# Fitting a nanobody to the acetyltransferase AacA4

How can a binder cover a surface where acidic side chains lie among aromatic and aliphatic ones? Burying nonpolar groups is generally favorable, but a carboxylate stripped of water needs a new partner. This site on the putative aminoglycoside N(6')-acetyltransferase AacA4 from Bradyrhizobium poses both demands at once.

Target sequence: MVVGFRAMTEDDLPAIRDWLHQPHVREWWGDPDEQYALIDGDRDEHAMDQYIMLINEGAAGYLQCYALTQWNDGFLPQPDGTRGIDLFIAGQQRIGQGHGPLVIRTFCNLMFQRGVPRVVTDPSPANARAIRAYEKAGFRRERLVDTPDGQALLMSCEPADLPRRPSEPS

Starting nanobody: QVQLQESGGGLVQPGGSLRLSCAASGFTFDESSMSWVRQAPGEGREWVSSINWNGRRKYYADSVKGRFTIARDNVKNTLYLLMDSLKSDDTAVYYCARHFFGRPGMSWGQGTQVTVSS

Structure prediction before any mutation:
Amino acid sequence: MVVGFRAMTEDDLPAIRDWLHQPHVREWWGDPDEQYALIDGDRDEHAMDQYIMLINEGAAGYLQCYALTQWNDGFLPQPDGTRGIDLFIAGQQRIGQGHGPLVIRTFCNLMFQRGVPRVVTDPSPANARAIRAYEKAGFRRERLVDTPDGQALLMSCEPADLPRRPSEPS
Amino acid sequence: QVQLQESGGGLVQPGGSLRLSCAASGFTFDESSMSWVRQAPGEGREWVSSINWNGRRKYYADSVKGRFTIARDNVKNTLYLLMDSLKSDDTAVYYCARHFFGRPGMSWGQGTQVTVSS
């Protein structure tokens, strides 16, 4: 299984809209029309990078990666350059197949190779599947963050936390 | 600190019009996507409309398309909702909301009441 990422473009928006309506996506992302508006509205936002995840070269979901700002007060303090992520995998048939941890680990490794010191995420505390996927990818639970709409679980990962690959000749 | 102050609500007859305003401070308004949400008594929150940071992209819930117009003035740090052809189902407290990345997603103000009654 080969995992990759490419930049999201306007041509991806019909697929994004369809994916947001899938029941396993709606469960945690919420109103698909609202989320479509936010995803499309963020396309030119300099603090946000948006990707299509690729599994065996096929479009398989969405990942967004954002710079932490004073907008994310509940996440602070973090090292300068820390990035936050949110993602979903499209297609019910992919859920529970080990794709989550692999996608997460692959993306974090790309960020760490680019010099990002830490990646954070904030799943709902009730989203046991997401939390387990992040833990399998090397994330640690940090703390609960209280919000007007409920709690989020702040989780983090650093280069030393990634599972090591089998040894390769240097 | 983020502050959002809605105004312009009131009582109108069906078919009437209102213009809501939201004065924003305590953040970089012209870098933030903004939304209107509403809540009727005994109901959950309902997304109404969103506008991206530079105002080029505007989005509407199906229930309000063709009747409501979202706009922003990045010089005055103000968000607007122009409501035409109002119906009794539009009766709610209307909140402006600032989009945050990650959860919890939004900050919002105290709201302004819109009542559509014959």

All structures and binding effects here are inferred by computation, not observed in experiments. Residues are numbered sequentially along each chain, without an antibody numbering scheme. Each trial makes a change to the baseline, the best design so far.

## Trial 1: Y59→L

Problem. In the binder's CDR2, Y59 rests against A37 and D40 on a target helix and hydrogen-bonds to D40. How does leucine compare?

Solution. Predicted affinity falls sharply, and the baseline stands. L59 still touches both residues but cannot form the hydrogen bond, and binder N52 loses contact with target G41. Covering a carboxylate without offering it a donor is probably costly.

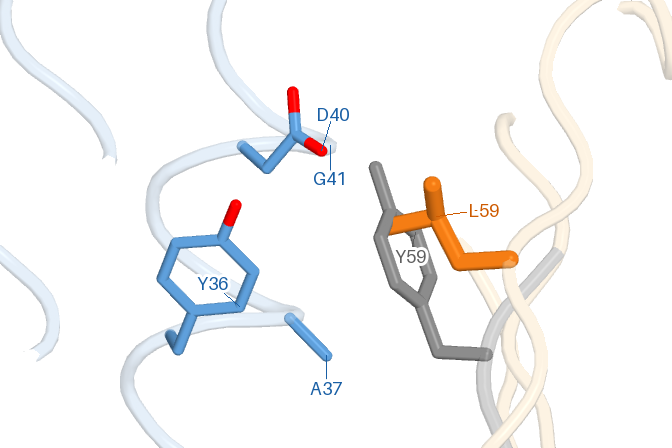
Y59→L beside target A37 and D40, with the old side chain gray, the new one orange and target residues blue. In every panel, a dashed line is a polar contact in that particular model; the text goes by what most predictions agree on, which may be fewer bonds.

## Trial 2: Y59→V

Problem. What happens if valine, short and branched, replaces the same tyrosine against target A37 and D40?

Solution. The variant is far less likely to bind, by the model, so Y59 stays. No reliable pose emerges to show its contacts. Like leucine, valine lacks the ring and hydroxyl, which suggests that this position needs reach and a polar tip.

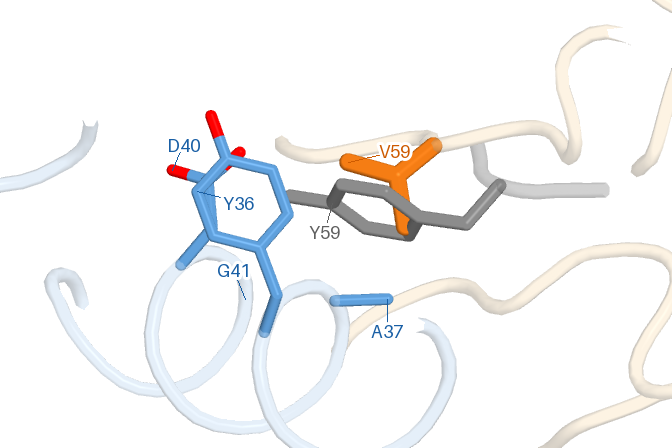
Y59→V with target Y36, A37, D40 and G41.

## Trial 3: R103→S

Problem. R103 in CDR3 hydrogen-bonds to target D122 through its backbone. What follows from trading its long, positive side chain for serine?

Solution. This is a predicted gain, and S103 enters the baseline. The backbone bond survives, while new hydrogen bonds join binder E31 to target Q70, and binder N52 and Y59 to the backbone of target G41. Arginine forms no salt bridge here, so shedding its bulk may let the loops settle at little cost.

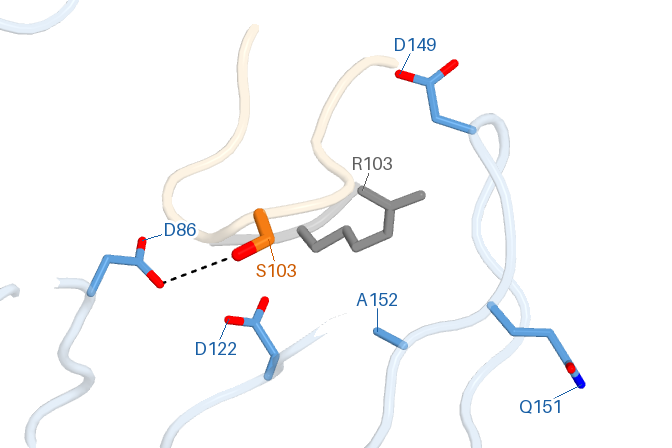
R103→S with target D86, D122 and D149.

## Trial 4: F101→V

Problem. F101 in CDR3 lies among target E45, A47, M48, Y66 and Q70, sharing a backbone hydrogen bond with Q70. How does valine fare?

Solution. It scores below the baseline and is dropped. V101 touches target M48, Y66 and W71, and its backbone bonds to N72, but it misses E45, A47 and Q70. Valine seems too small to span the surface that the ring covers.

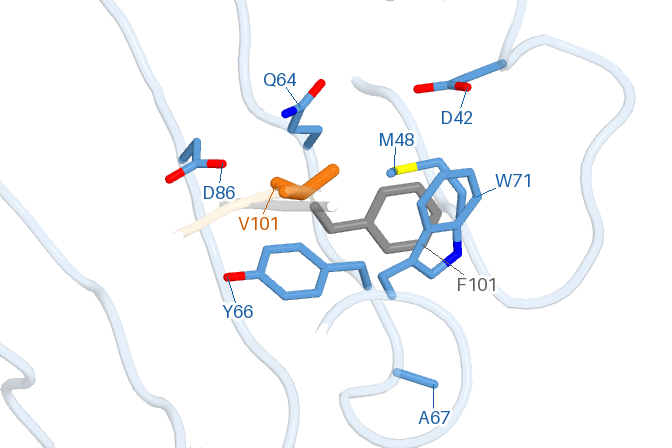
F101→V with target M48, Y66 and W71.

## Trial 5: S33→F

Problem. S33 in CDR1 only grazes target L38 and D42. What does a bulky phenylalanine do in its place?

Solution. Predicted affinity rises, and F33 is carried forward. The ring lies against target A37, L38 and G41, probably using the room that glycine leaves on the helix. The pose also shifts: binder V2 and F27 reach target W71, and binder N52 trades its bond to target G41 for one to D44. These adjustments may share in the gain.

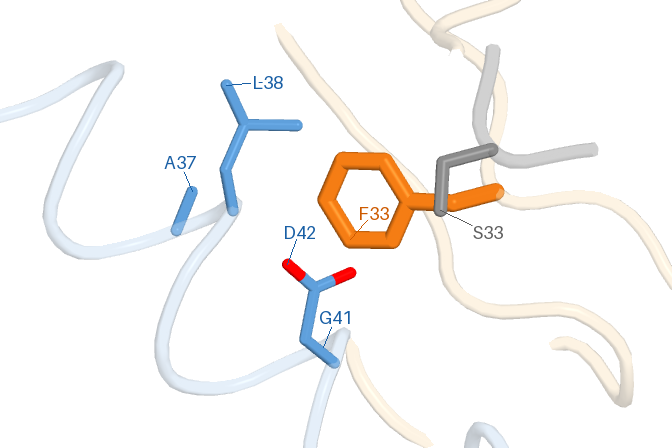
S33→F with target A37, L38, G41 and D42.

## Trial 6: S50→D

Problem. S50 in CDR2 makes only faint contact with target A37. What is the effect of aspartate?

Solution. The result is a large predicted loss, and S50 remains. The model finds no dependable pose, so contacts cannot explain it. One possibility is that the new charge is hard to bury beside a helix already carrying target E34 and other acids.

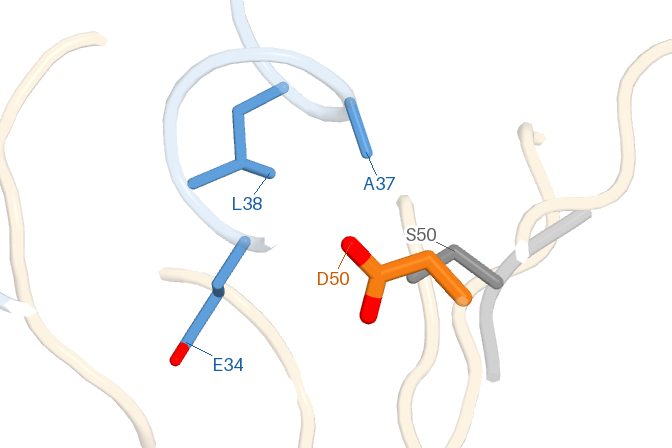
S50→D with target E34, A37 and L38.

## Trial 7: P104→H

Problem. P104 in CDR3 brushes target W71, N72, T147 and P148. How does histidine compare?

Solution. The change is expected to hurt and is set aside. H104 finds different partners, touching target W29 and hydrogen-bonding to D86. Meanwhile, binder V2 leaves target W71, and binder N52 and S103 lose their bonds to target D44 and N72, respectively. Reaching the new partners apparently disturbs more than it adds.

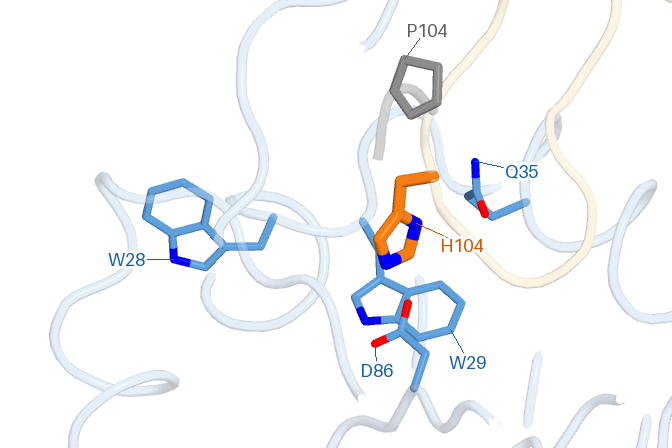
P104→H with target W29 and D86, the old binder laid onto the new pose.

## Trial 8: G102→I

Problem. G102 in CDR3 sits at the edge of contact with target Y66, N72, F75 and D122. What happens when it becomes isoleucine?

Solution. The variant scores far below the baseline, which keeps glycine. I102 does press against target Y66, F75 and D122, but binder V2 and F27 lose target W71, and binder W53 loses target D44. The added bulk may lever other parts of the binder away.

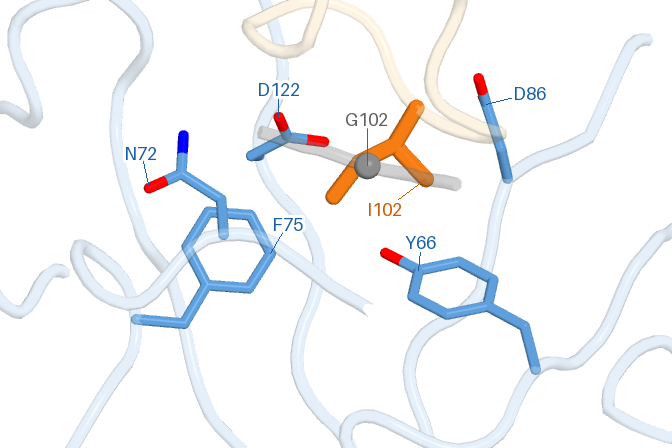
G102→I with target Y66, F75 and D122.

## Trial 9: S103→D

Problem. Binder S103 now touches target F75, hydrogen-bonds to D122 through its hydroxyl, and bonds to N72 and D122 through its backbone. How does aspartate fare?

Solution. Predicted affinity falls steeply, so serine stays. D103 loses those bonds and merely skims target W71 and N72. Repulsion from target D122 is a likely cause. Together with the arginine result, this points to a preference for a small, neutral donor.

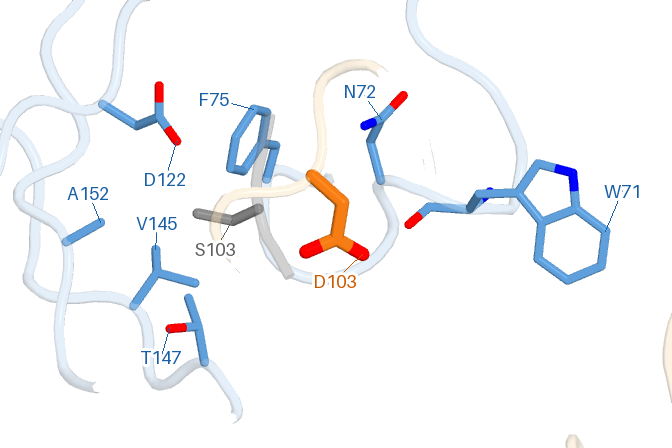
S103→D with target W71, N72, F75 and D122.

## Trial 10: F100→Y

Problem. F100 in CDR3 leans on target W71. What difference does tyrosine's extra hydroxyl make?

Solution. The design is less likely to bind, by the model, and F100 is retained. Y100 still meets target W71, but binder V2 no longer does, and binder S103 loses its backbone bond to target N72. The hydroxyl gains no target partner and may be costly to remove from water, though the contacts give no clear explanation.

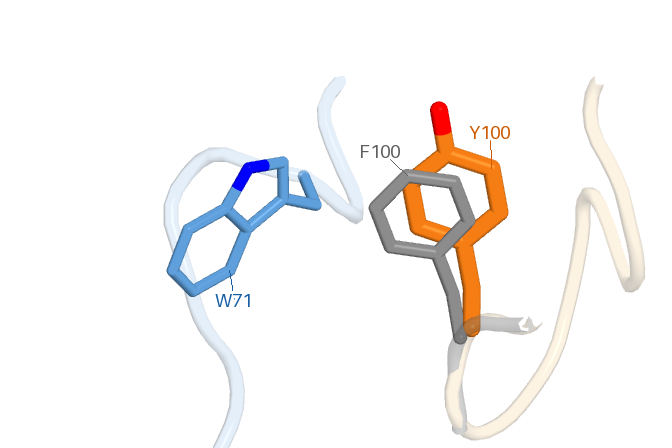
F100→Y with target W71.

## Trial 11: N52→G

Problem. N52 in CDR2 hydrogen-bonds to target D44. What follows when glycine takes its place?

Solution. The predicted loss is large, and the baseline is unchanged. G52 makes no lasting contact with the target, although binder S103 adds packing against target D122. The missing bond may matter, and glycine's flexibility may also loosen CDR2.

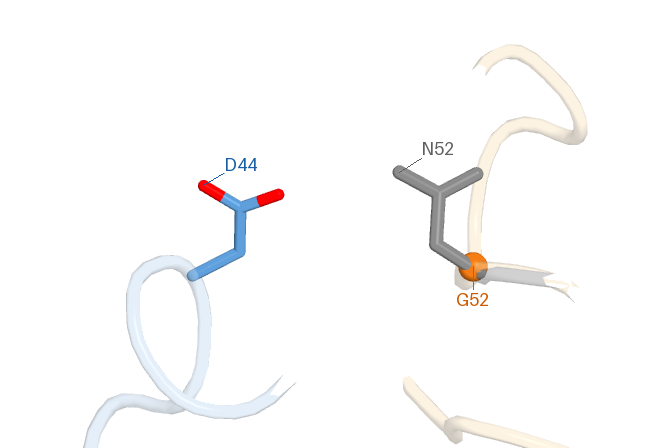
N52→G with target D44.

## Trial 12: P104→S

Problem. Binder P104 lightly contacts target W71, N72, T147 and P148. What does serine do here?

Solution. Predicted affinity is about level, and the baseline keeps proline. S104 picks up target F75, while binder S103 gives up that contact and its backbone bond to target N72. The exchange may roughly cancel. Histidine's loss therefore seems to reflect its own side chain more than the removal of proline.

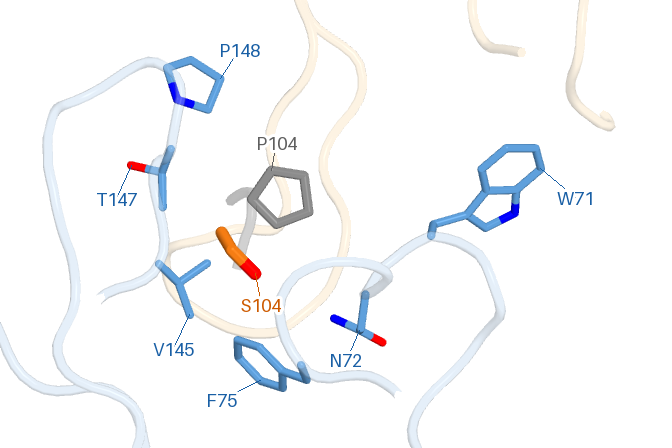
P104→S with target N72, F75, T147 and P148.

## Trial 13: G102→R

Problem. Binder G102 has only marginal contact with target Y66, N72, F75 and D122. How does arginine fare near this acidic patch?

Solution. It is expected to hurt badly, and G102 stays. R102 lies against target Y66 and forms a salt bridge with D86. However, binder N52 loses its bond to target D44, and binder S103 loses its links to target N72 and F75. Since isoleucine also scores poorly, the loop probably needs glycine's small size or backbone freedom.

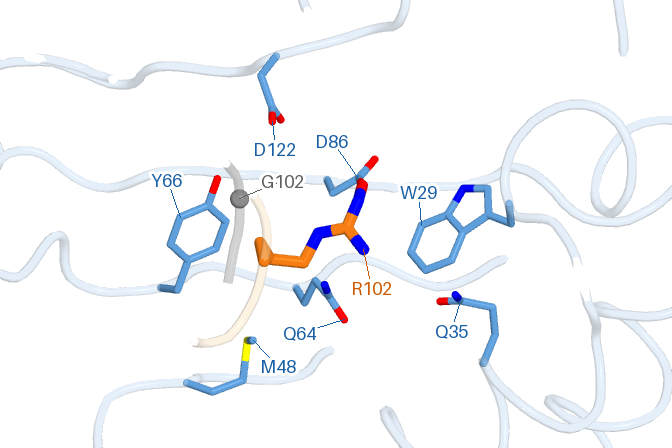
G102→R with target Y66, D86 and D122.

## Trial 14: H99→Q

Problem. H99 in CDR3 rests on target L38. What happens when glutamine replaces it?

Solution. The variant scores above the baseline and takes its place. Q99 keeps the L38 contact and adds a hydrogen bond to target E34, plausibly because its flexible amide reaches where the ring does not. Binder R98 gains a salt bridge with target E45, and binder F100 and S103 reach target T69 and V145, respectively. The bonds from binder N52 to target D44 and from binder S103 to target N72 disappear, so neither seems indispensable.

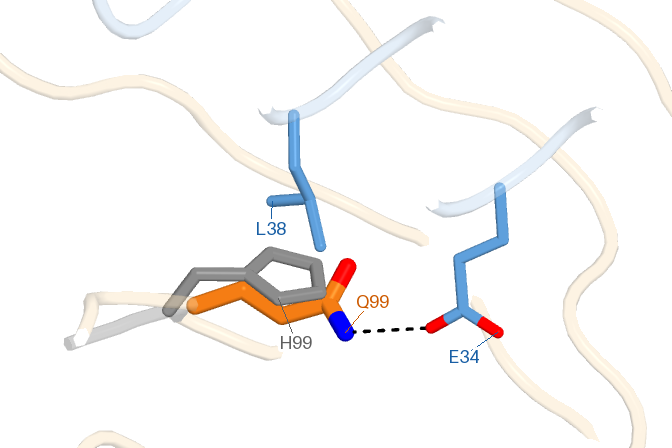
H99→Q with target E34 and L38.

## Trial 15: F101→L

Problem. Binder F101 now nestles among target D42, E45, A47, M48 and Y66, with a backbone bond to N72. How does leucine compare?

Solution. Predicted affinity falls a long way, and F101 is kept. L101 touches only target M48. Binder R98 loses its salt bridge, and binder S103 loses its backbone bond to target D122 and its contact with V145. As with valine, nonpolar character appears insufficient without the broad, flat ring.

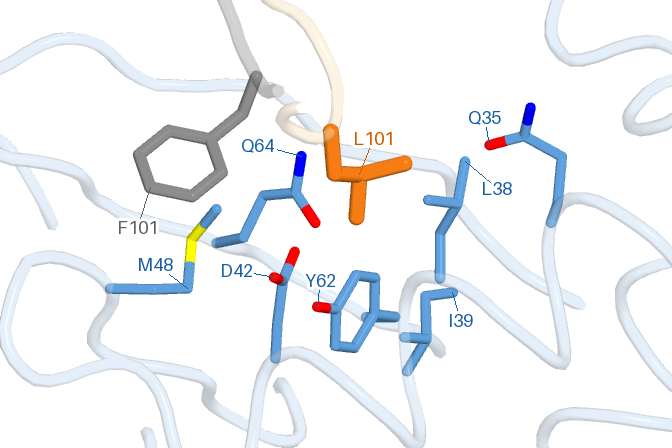
F101→L with target L38, D42, M48 and Q64.

## Trial 16: Q99→K

Problem. Binder Q99 touches target L38 and hydrogen-bonds to E34. What does lysine's positive charge do beside this acidic helix?

Solution. The variant is much less likely to bind, by the model, so Q99 remains. K99 keeps target L38 and forms a salt bridge with D42, but the E34 bond goes. Binder R98 loses target E45 and W71, and binder F27 also leaves W71. Unlike histidine or glutamine, lysine reliably carries a charge, which may unsettle neighboring R98.

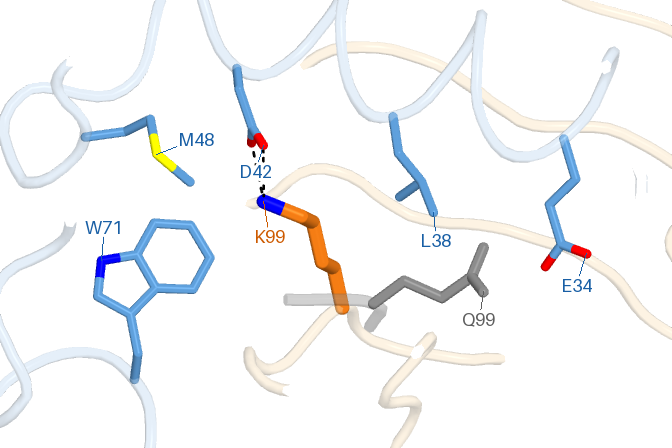
Q99→K with target E34, L38, D42 and W71.

## What this target wants from a binder

The best design carries S33→F, H99→Q and R103→S. It scores far above the start, and its interface is predicted with confidence.

Final sequence: QVQLQESGGGLVQPGGSLRLSCAASGFTFDESFMSWVRQAPGEGREWVSSINWNGRRKYYADSVKGRFTIARDNVKNTLYLLMDSLKSDDTAVYYCARQFFGSPGMSWGQGTQVTVSS

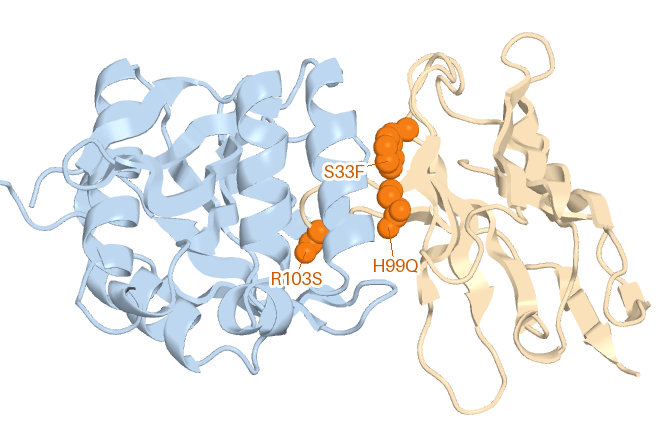
The final complex, with the target pale blue, the binder pale orange and the side chains that differ from the start as orange spheres.

The predictions favor aromatic side chains at the binder's main contacts: F33 and Y59 along the acidic helix, F100 against target W71, and F101 across target M48 and Y66. Around the carboxylates, they favor well-placed neutral donors, with binder Y59, Q99 and S103 serving target D40, E34 and D122, respectively. Binder R57 and R98 supply salt bridges, though no trial tests them directly. Asparagine is preferred to glycine at binder position 52, while position 104 accepts proline or serine.

On the binder, the predictions disfavor aliphatic replacements for Y59 or F101, acids at 50 or 103, bulk at 102, tyrosine at 100 and histidine at 104. Even on this acidic surface, a new salt bridge is expected to hurt when it comes at the expense of the surrounding fit.